# Nanobody design against a Vampirovibrio pentapeptide repeat protein

The target is a pentapeptide repeat-containing protein from Vampirovibrio.

Target sequence: MADSHALNLIQEERYLEFNNYVDNAGGVVDLTGAHLRAYDLRKFKLQKADLSGAYLRSADLRSLDLSLARLDGASMKEAKVSGVLFPRYLSAQEIQLSLTFGTRLRADLQLMSLE

Starting nanobody, numbered sequentially along the chain: QVQLVESGGGSVQAGGSLRLSCAASGNLSSNDLLGWFRQAPGKEREGVAALIPSSGSTYYADSVKGRFTVSLDNAKNTVYLQMNSLKPEDTALYYCAALRLVLDSGGRVQPTYAYWGQGTQVTVSA

This is the structural model for those sequences.
């Protein structure tokens, strides 16, 4: 259940208002299941966002720090991801598979045990 | 550097079968995703099937699931696509690809490497 206010701000490219809203919430925002196809997300503070199950097809994520975000079940077919810092529990192969086929991202238990 | 050469394309009537081959020259890495893609005239290229060599895991597009099988022969360094129950909608230029996503020392995504073949035509007549 995505925060409809936060989602509207993204869809309207109102990144200054979004970032202020997120800052007031301690950096967290509920974007679960959000429909974010083809949006440019680069100016939005998403480091602690819950993007579980989000639809990120063709979204521009370049250079974002998503290391503390939740991305379980999100799909990213053809997203732009150069320079992204993903959560460490996602393997390169899992990310590549989602970028190529739009599969839902799944945590890698071996990578979770490394730290 | 990897070179990929597809073969096995051709014309077949609906309901028929074809087996595509993709011979690789050069070393594939453990990070590679080996995939089959297709592009019909006027349409965007789409992923058809993929295989992860390190685990043997496979993935199929919904439109081909149950009809197509991807496999790898490590000894021959060759990837196959067995296509059964072919439909006119499967008509396309079929490409083999080796794809790799690499993380730098800080864990950030580097640009994706992709090696593509020239393609082999598959034509399915009604």
């Amino acid at each position: 259940m995505a925060d409809s206010h936060a989602l509207n701000l993204i869809q309207e490219e109102r990144y200054l208002e979004f970032n202020n809203y997120v800052d007031n919430a301690g950096g967290v925002v509920d974007l679960t299941g959000a429909h974010l196809r083809a949006y440019d997300l680069r100016k939005f503070k998403l480091q602690k966002a819950d993007l579980s199950g989000a639809y990120l097809r063709s979204a521009d994520l370049r250079s974002l720090d998503l290391s503390l975000a939740r991305l379980d079940g999100a799909s990213m077919k053809e997203a732009k991801v150069s320079g992204v810092l993903f959560p460490r529990y996602l393997s390169a192969q899992e990310i590549q598979l989602s970028l190529t086929f739009g599969t839902r991202l799944r945590a890698d238990l071996q990578l979770m045990s490394l730290e | 550097q990897v070179q990929l050469v597809e073969s096995g394309g051709g014309s077949v009537q609906a309901g028929g079968s074809l087996r595509l081959s993709c011979a690789a020259s050069g070393n594939l890495s453990s990070n590679d995703l080996l995939g089959w893609f297709r592009q019909a005239p006027g349409k965007e290229r789409e992923g058809v099937a993929a295989l992860i060599p390190s685990s043997g895991s496979t993935y199929y597009a919904d439109s081909v699931k149950g009809r197509f099988t991807v496999s790898l022969d490590n000894a021959k360094n060759t990837v196959y696509l067995q296509m059964n129950s072919l439909k006119p909608e499967d008509t396309a230029l079929y490409y083999c690809a080796a794809l790799r996503l690499v993380l730098d020392s800080g864990g950030r995504v580097q640009p994706t490497y992709a090696y593509w073949g020239q393609g082999t035509q598959v034509t399915v007549s009604a």

Every structure and binding effect described here is a computed prediction, not a measurement.

## 1. L33Q

The L33Q mutant ranks about the same as the starting design. In CDR1, leucine lies against target Q96, L97 and T100. Glutamine gives up L97 but hydrogen bonds to T100, so the polar gain may offset the hydrophobic loss. The starting design remains the running best.

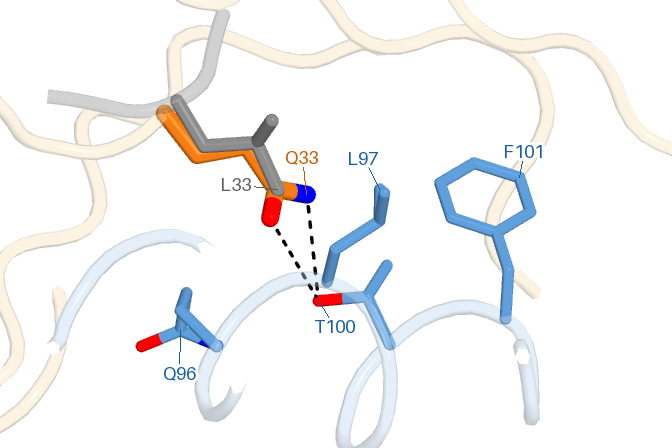
L33Q beside target Q96, L97, T100 and F101, with the old side chain in gray, the new one in orange and target residues in blue. Here and below, any dashes link polar atoms that lie close in one sampled model; some don't hold up in repeat predictions, and the text doesn't count them.

## 2. Y59L

Y59L, in CDR2, also leaves the ranking essentially unchanged. Tyrosine touches target L97, F101 and T103, while the smaller leucine keeps F101 and T103. The aromatic ring appears dispensable at this stage, but the change is not kept.

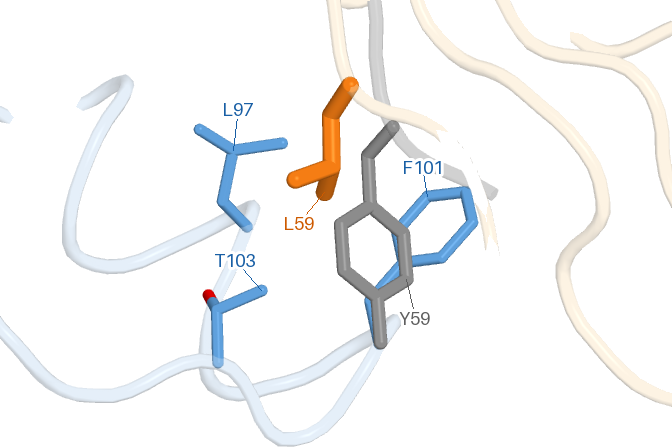
Y59L with target L97, F101 and T103.

## 3. S54D

S54D ranks level with the running best and is set aside. Serine and aspartate both only graze target Q93, so this CDR2 position probably sits too far out for the added charge to matter.

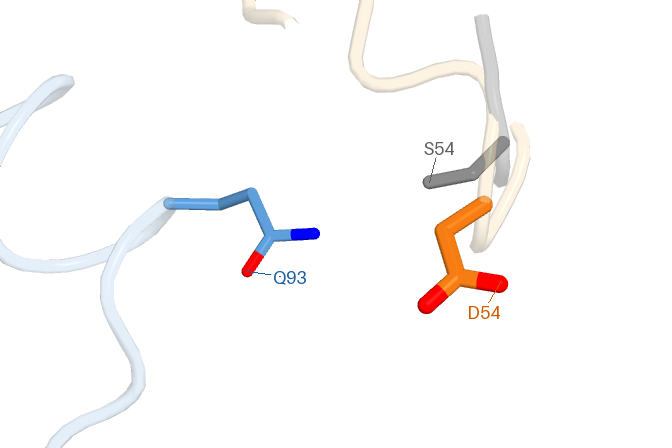
S54D near target Q93.

## 4. L101N

With L101N, the design ranks far worse. This CDR3 leucine rests against A92, I95 and Q96 on a target helix. With asparagine, no reliable bound arrangement is predicted, so there are no new contacts to inspect. A small polar amide is probably a poor substitute for leucine against alanine and isoleucine.

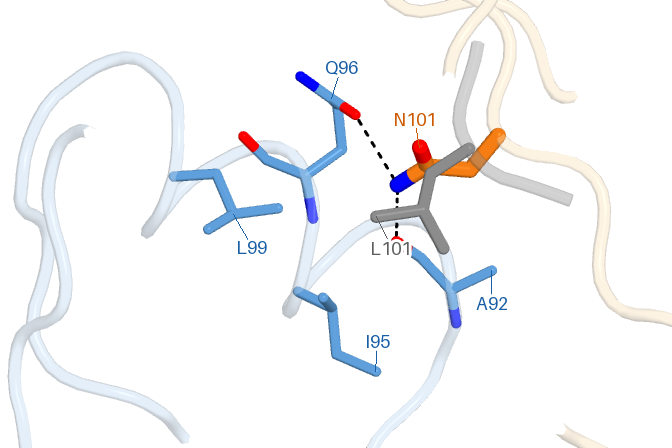
L101N with target A92, I95, Q96 and L99.

## 5. L99D

The L99D mutant ranks worse. In CDR3, leucine lies against target Q96. Aspartate keeps that contact and adds a hydrogen bond to it, while binder N31 reaches target Q93. These gains evidently fall short, perhaps because a charged group is costly to shield from water where leucine fits comfortably.

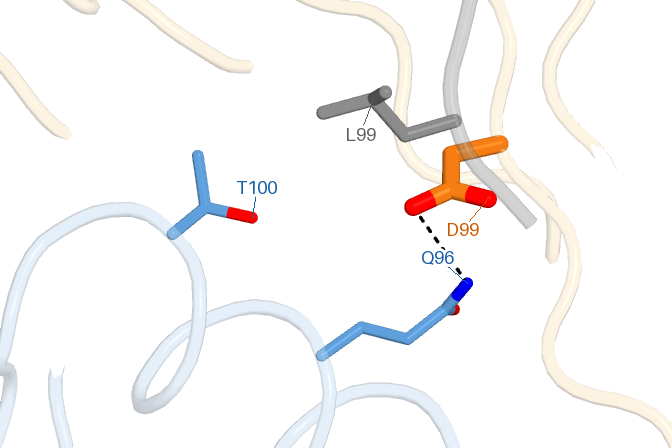
L99D beside target Q96 and T100.

## 6. T112V

T112V makes no real difference to the ranking. Threonine and valine have similar shapes, and from this CDR3 position each only brushes target Q96. The hydroxyl seems to contribute little, and the running best stays as it is.

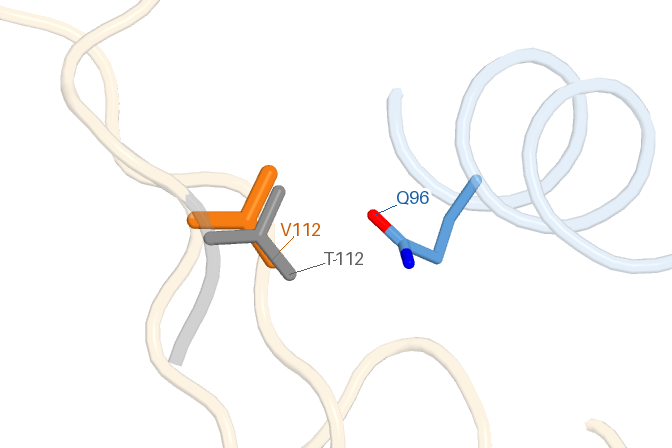
T112V near target Q96.

## 7. V109T

V109T, also in CDR3, ranks about the same and is not kept. Valine contacts V81 and F86 in a target loop, and its backbone hydrogen bonds to the backbone of G83 and V84. Threonine preserves that pairing and the F86 contact, and adds side-chain hydrogen bonds to the backbone of V81, G83 and V84. These may simply compensate for the lost nonpolar contact with V81.

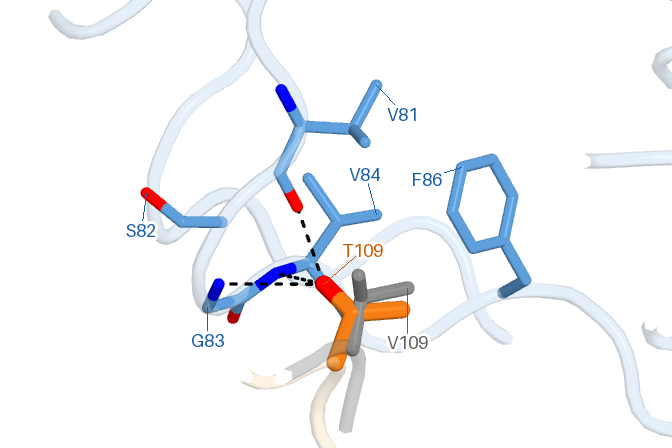
V109T with target V81, S82, G83, V84 and F86.

## 8. D32N

D32N ranks better and becomes the running best. The CDR1 aspartate has no lasting contact with the target, whereas asparagine settles against target A92, Q93 and Q96.

CDR3 shifts too. The backbone of binder L101 hydrogen bonds to target Q96, binder L103 meets target I95, and the backbone of binder S105 hydrogen bonds to target R88, although binder R108 loses contact with target V84. Removing the charge while keeping the size plausibly lets CDR1 sit closer to the helix.

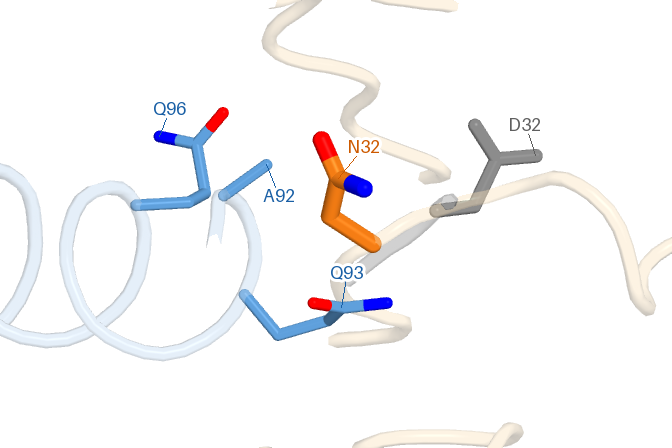
D32N beside target A92, Q93 and Q96.

## 9. L99I

Added to the D32N design, L99I ranks worse. Leucine's side-chain contact with target Q96 gives way to a hydrogen bond from the binder's backbone, and binder N32 loses target A92, Q93 and Q96. Since aspartate also does worse here, the position seems to need leucine's shape as well as its nonpolar character.

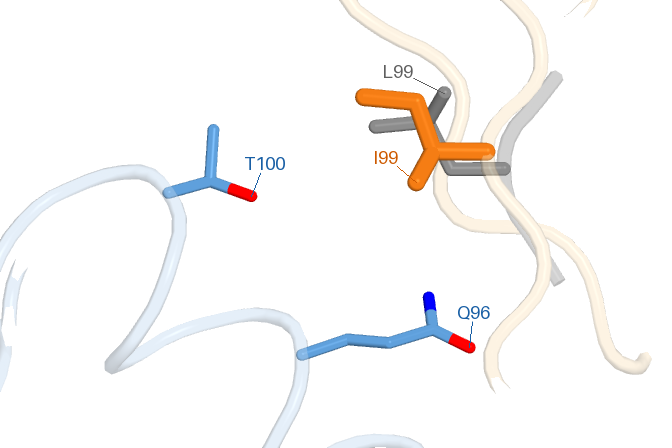
L99I with target Q96 and T100.

## 10. L33I

The L33I mutant ranks worse than the running best. Isoleucine keeps leucine's contacts with target Q96 and L97 and adds Q93. Binder S30, F37 and L99 also gain contacts, with target Q93, F101 and T100 respectively. However, binder N32 again loses its hold on the helix. Isoleucine branches at the beta carbon, right beside the backbone, which may push its neighbor out of place.

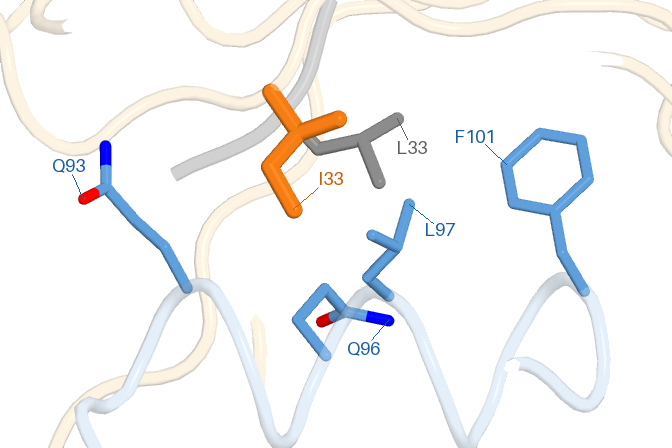
L33I among target Q93, Q96, L97 and F101.

## 11. L33T

L33T ranks worse as well. Threonine only skims target Q96 and L97, where leucine makes solid contact. Binder L99 gains target T100, but binder N32 comes away from the helix.

Threonine and isoleucine are both beta-branched, while the tolerated glutamine, like leucine, is not. That suggests shape matters more than polarity here, though glutamine was tried only before D32N. The running best still carries D32N alone.

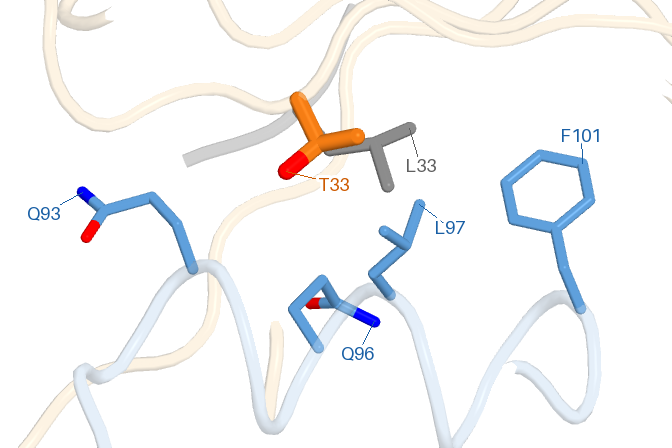
L33T with target Q93, Q96, L97 and F101.

## 12. G107N

G107N ranks better, making D32N/G107N the running best. The CDR3 glycine offers only a backbone hydrogen bond to the backbone of target F86. Asparagine retains it, rests against target R88, and uses its side chain to hydrogen bond to the backbone of target P87 and L90. A short amide is well suited to satisfying a loop's exposed backbone groups, which likely explains the gain.

Elsewhere, binder Y59 trades contact with target F101 for a hydrogen bond to target R106. Binder E44 also comes near target E78, a potentially repulsive pairing of negative charges.

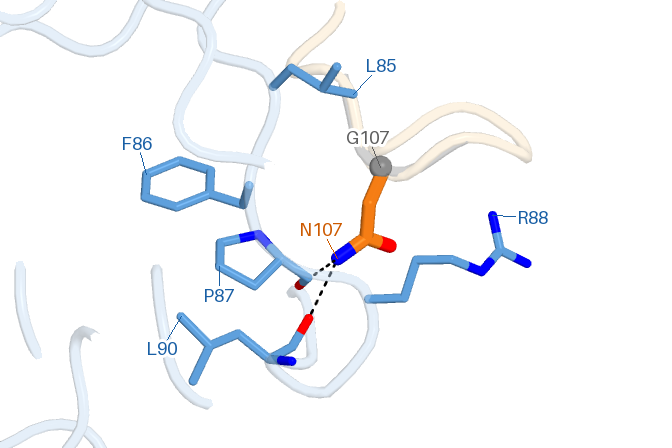
G107N beside target L85, F86, P87, R88 and L90.

## 13. R100V

With R100V, the design ranks worse. Arginine and valine at this CDR3 position both make only glancing contact with target Q96, so their direct contacts do not explain the drop. Binder S105 loses its backbone hydrogen bond to target R88, hinting that arginine helps maintain the shape of CDR3.

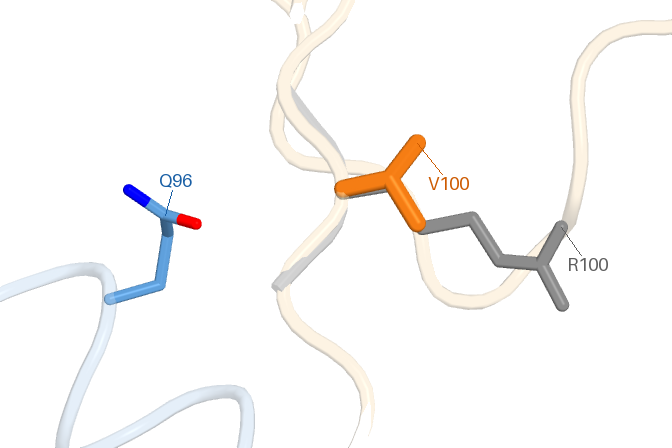
R100V near target Q96.

## 14. N107L

N107L ranks far worse than the running best. Leucine still touches target R88, but the hydrogen bonds to target F86, P87 and L90 disappear. Binder L103 loses target I95, S105 loses target R88, and Y59 switches from target R106 back to F101. Binder V109 gains a backbone hydrogen bond to target G83.

Even glycine keeps the F86 bond, so leucine probably does more than remove an amide: its nonpolar bulk seems to disturb how the loops meet.

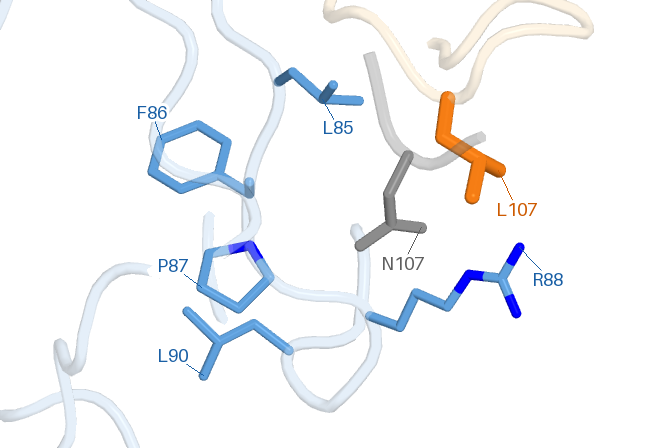
N107L with target L85, F86, P87, R88 and L90.

## 15. Y113K

The ranking holds about steady with Y113K. Neither tyrosine nor lysine has a persistent target contact from this CDR3 position. Binder Y59 exchanges target R106 for F101, apparently at little cost. The change is not kept.

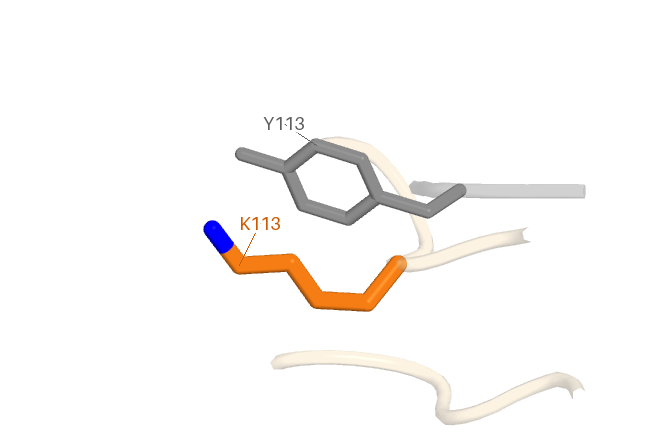
Y113K, with no target residue close enough to be drawn.

## 16. L101T

The L101T mutant ranks worse. Threonine keeps leucine's contact and backbone hydrogen bond with target Q96 and adds a side-chain hydrogen bond, but no longer reaches A92 or I95. Binder L33 gains target T100 and Y59 regains target F101, without making up the difference. Together with L101N, this points to a need for a sizable hydrophobic side chain.

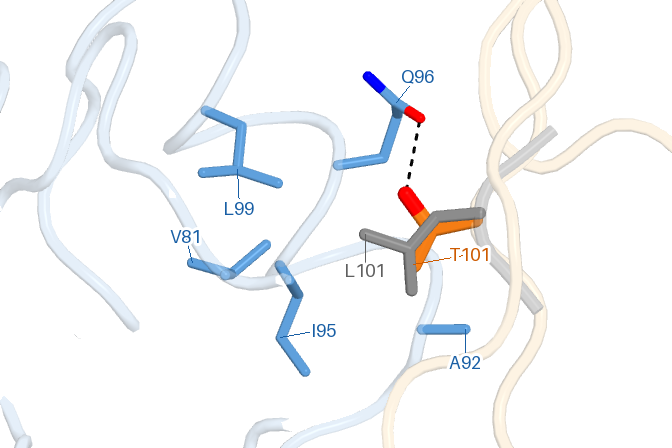
L101T beside target V81, A92, I95, Q96 and L99.

## The final design

The best design overall is D32N/G107N. It ranks better than the starting nanobody, and its interface is predicted with moderate confidence.

Final sequence: QVQLVESGGGSVQAGGSLRLSCAASGNLSSNNLLGWFRQAPGKEREGVAALIPSSGSTYYADSVKGRFTVSLDNAKNTVYLQMNSLKPEDTALYYCAALRLVLDSGNRVQPTYAYWGQGTQVTVSA

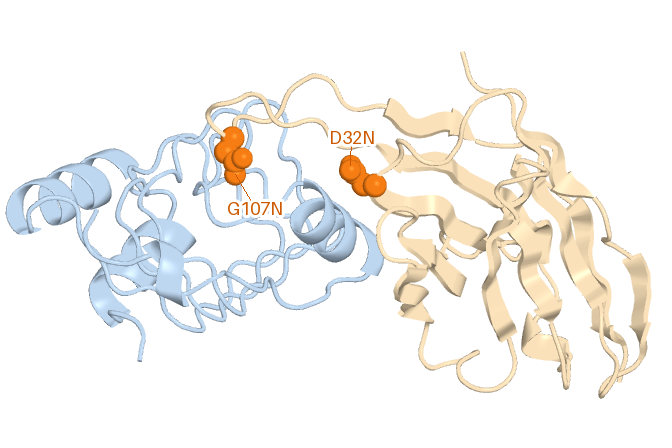
The whole final complex, with the target in pale blue, the binder in pale orange and the D32N and G107N side chains as orange spheres.

## What this target wants from a binder

The predictions favor a binder that grips both the target helix from A92 to F101 and the loop from V81 to L90.

Against the helix, they favor a neutral asparagine at binder position 32 and leucines at 33, 99 and 101, with L101 covering target A92 and I95. Along the loop, they favor asparagine at binder position 107 to hydrogen bond to the target's backbone, and valine or threonine at 109 to preserve the backbone pairing. Binder R100 is worth keeping despite its minimal contact, while positions 54, 59, 112 and 113 each tolerate the change tried.

The changes to avoid, according to the predictions, are beta-branched side chains at binder positions 33 and 99, aspartate at 32 or 99, small polar residues at 101, and leucine at 107. An extra hydrogen bond does not appear to repay the loss of a well-fitted leucine at 99 or 101.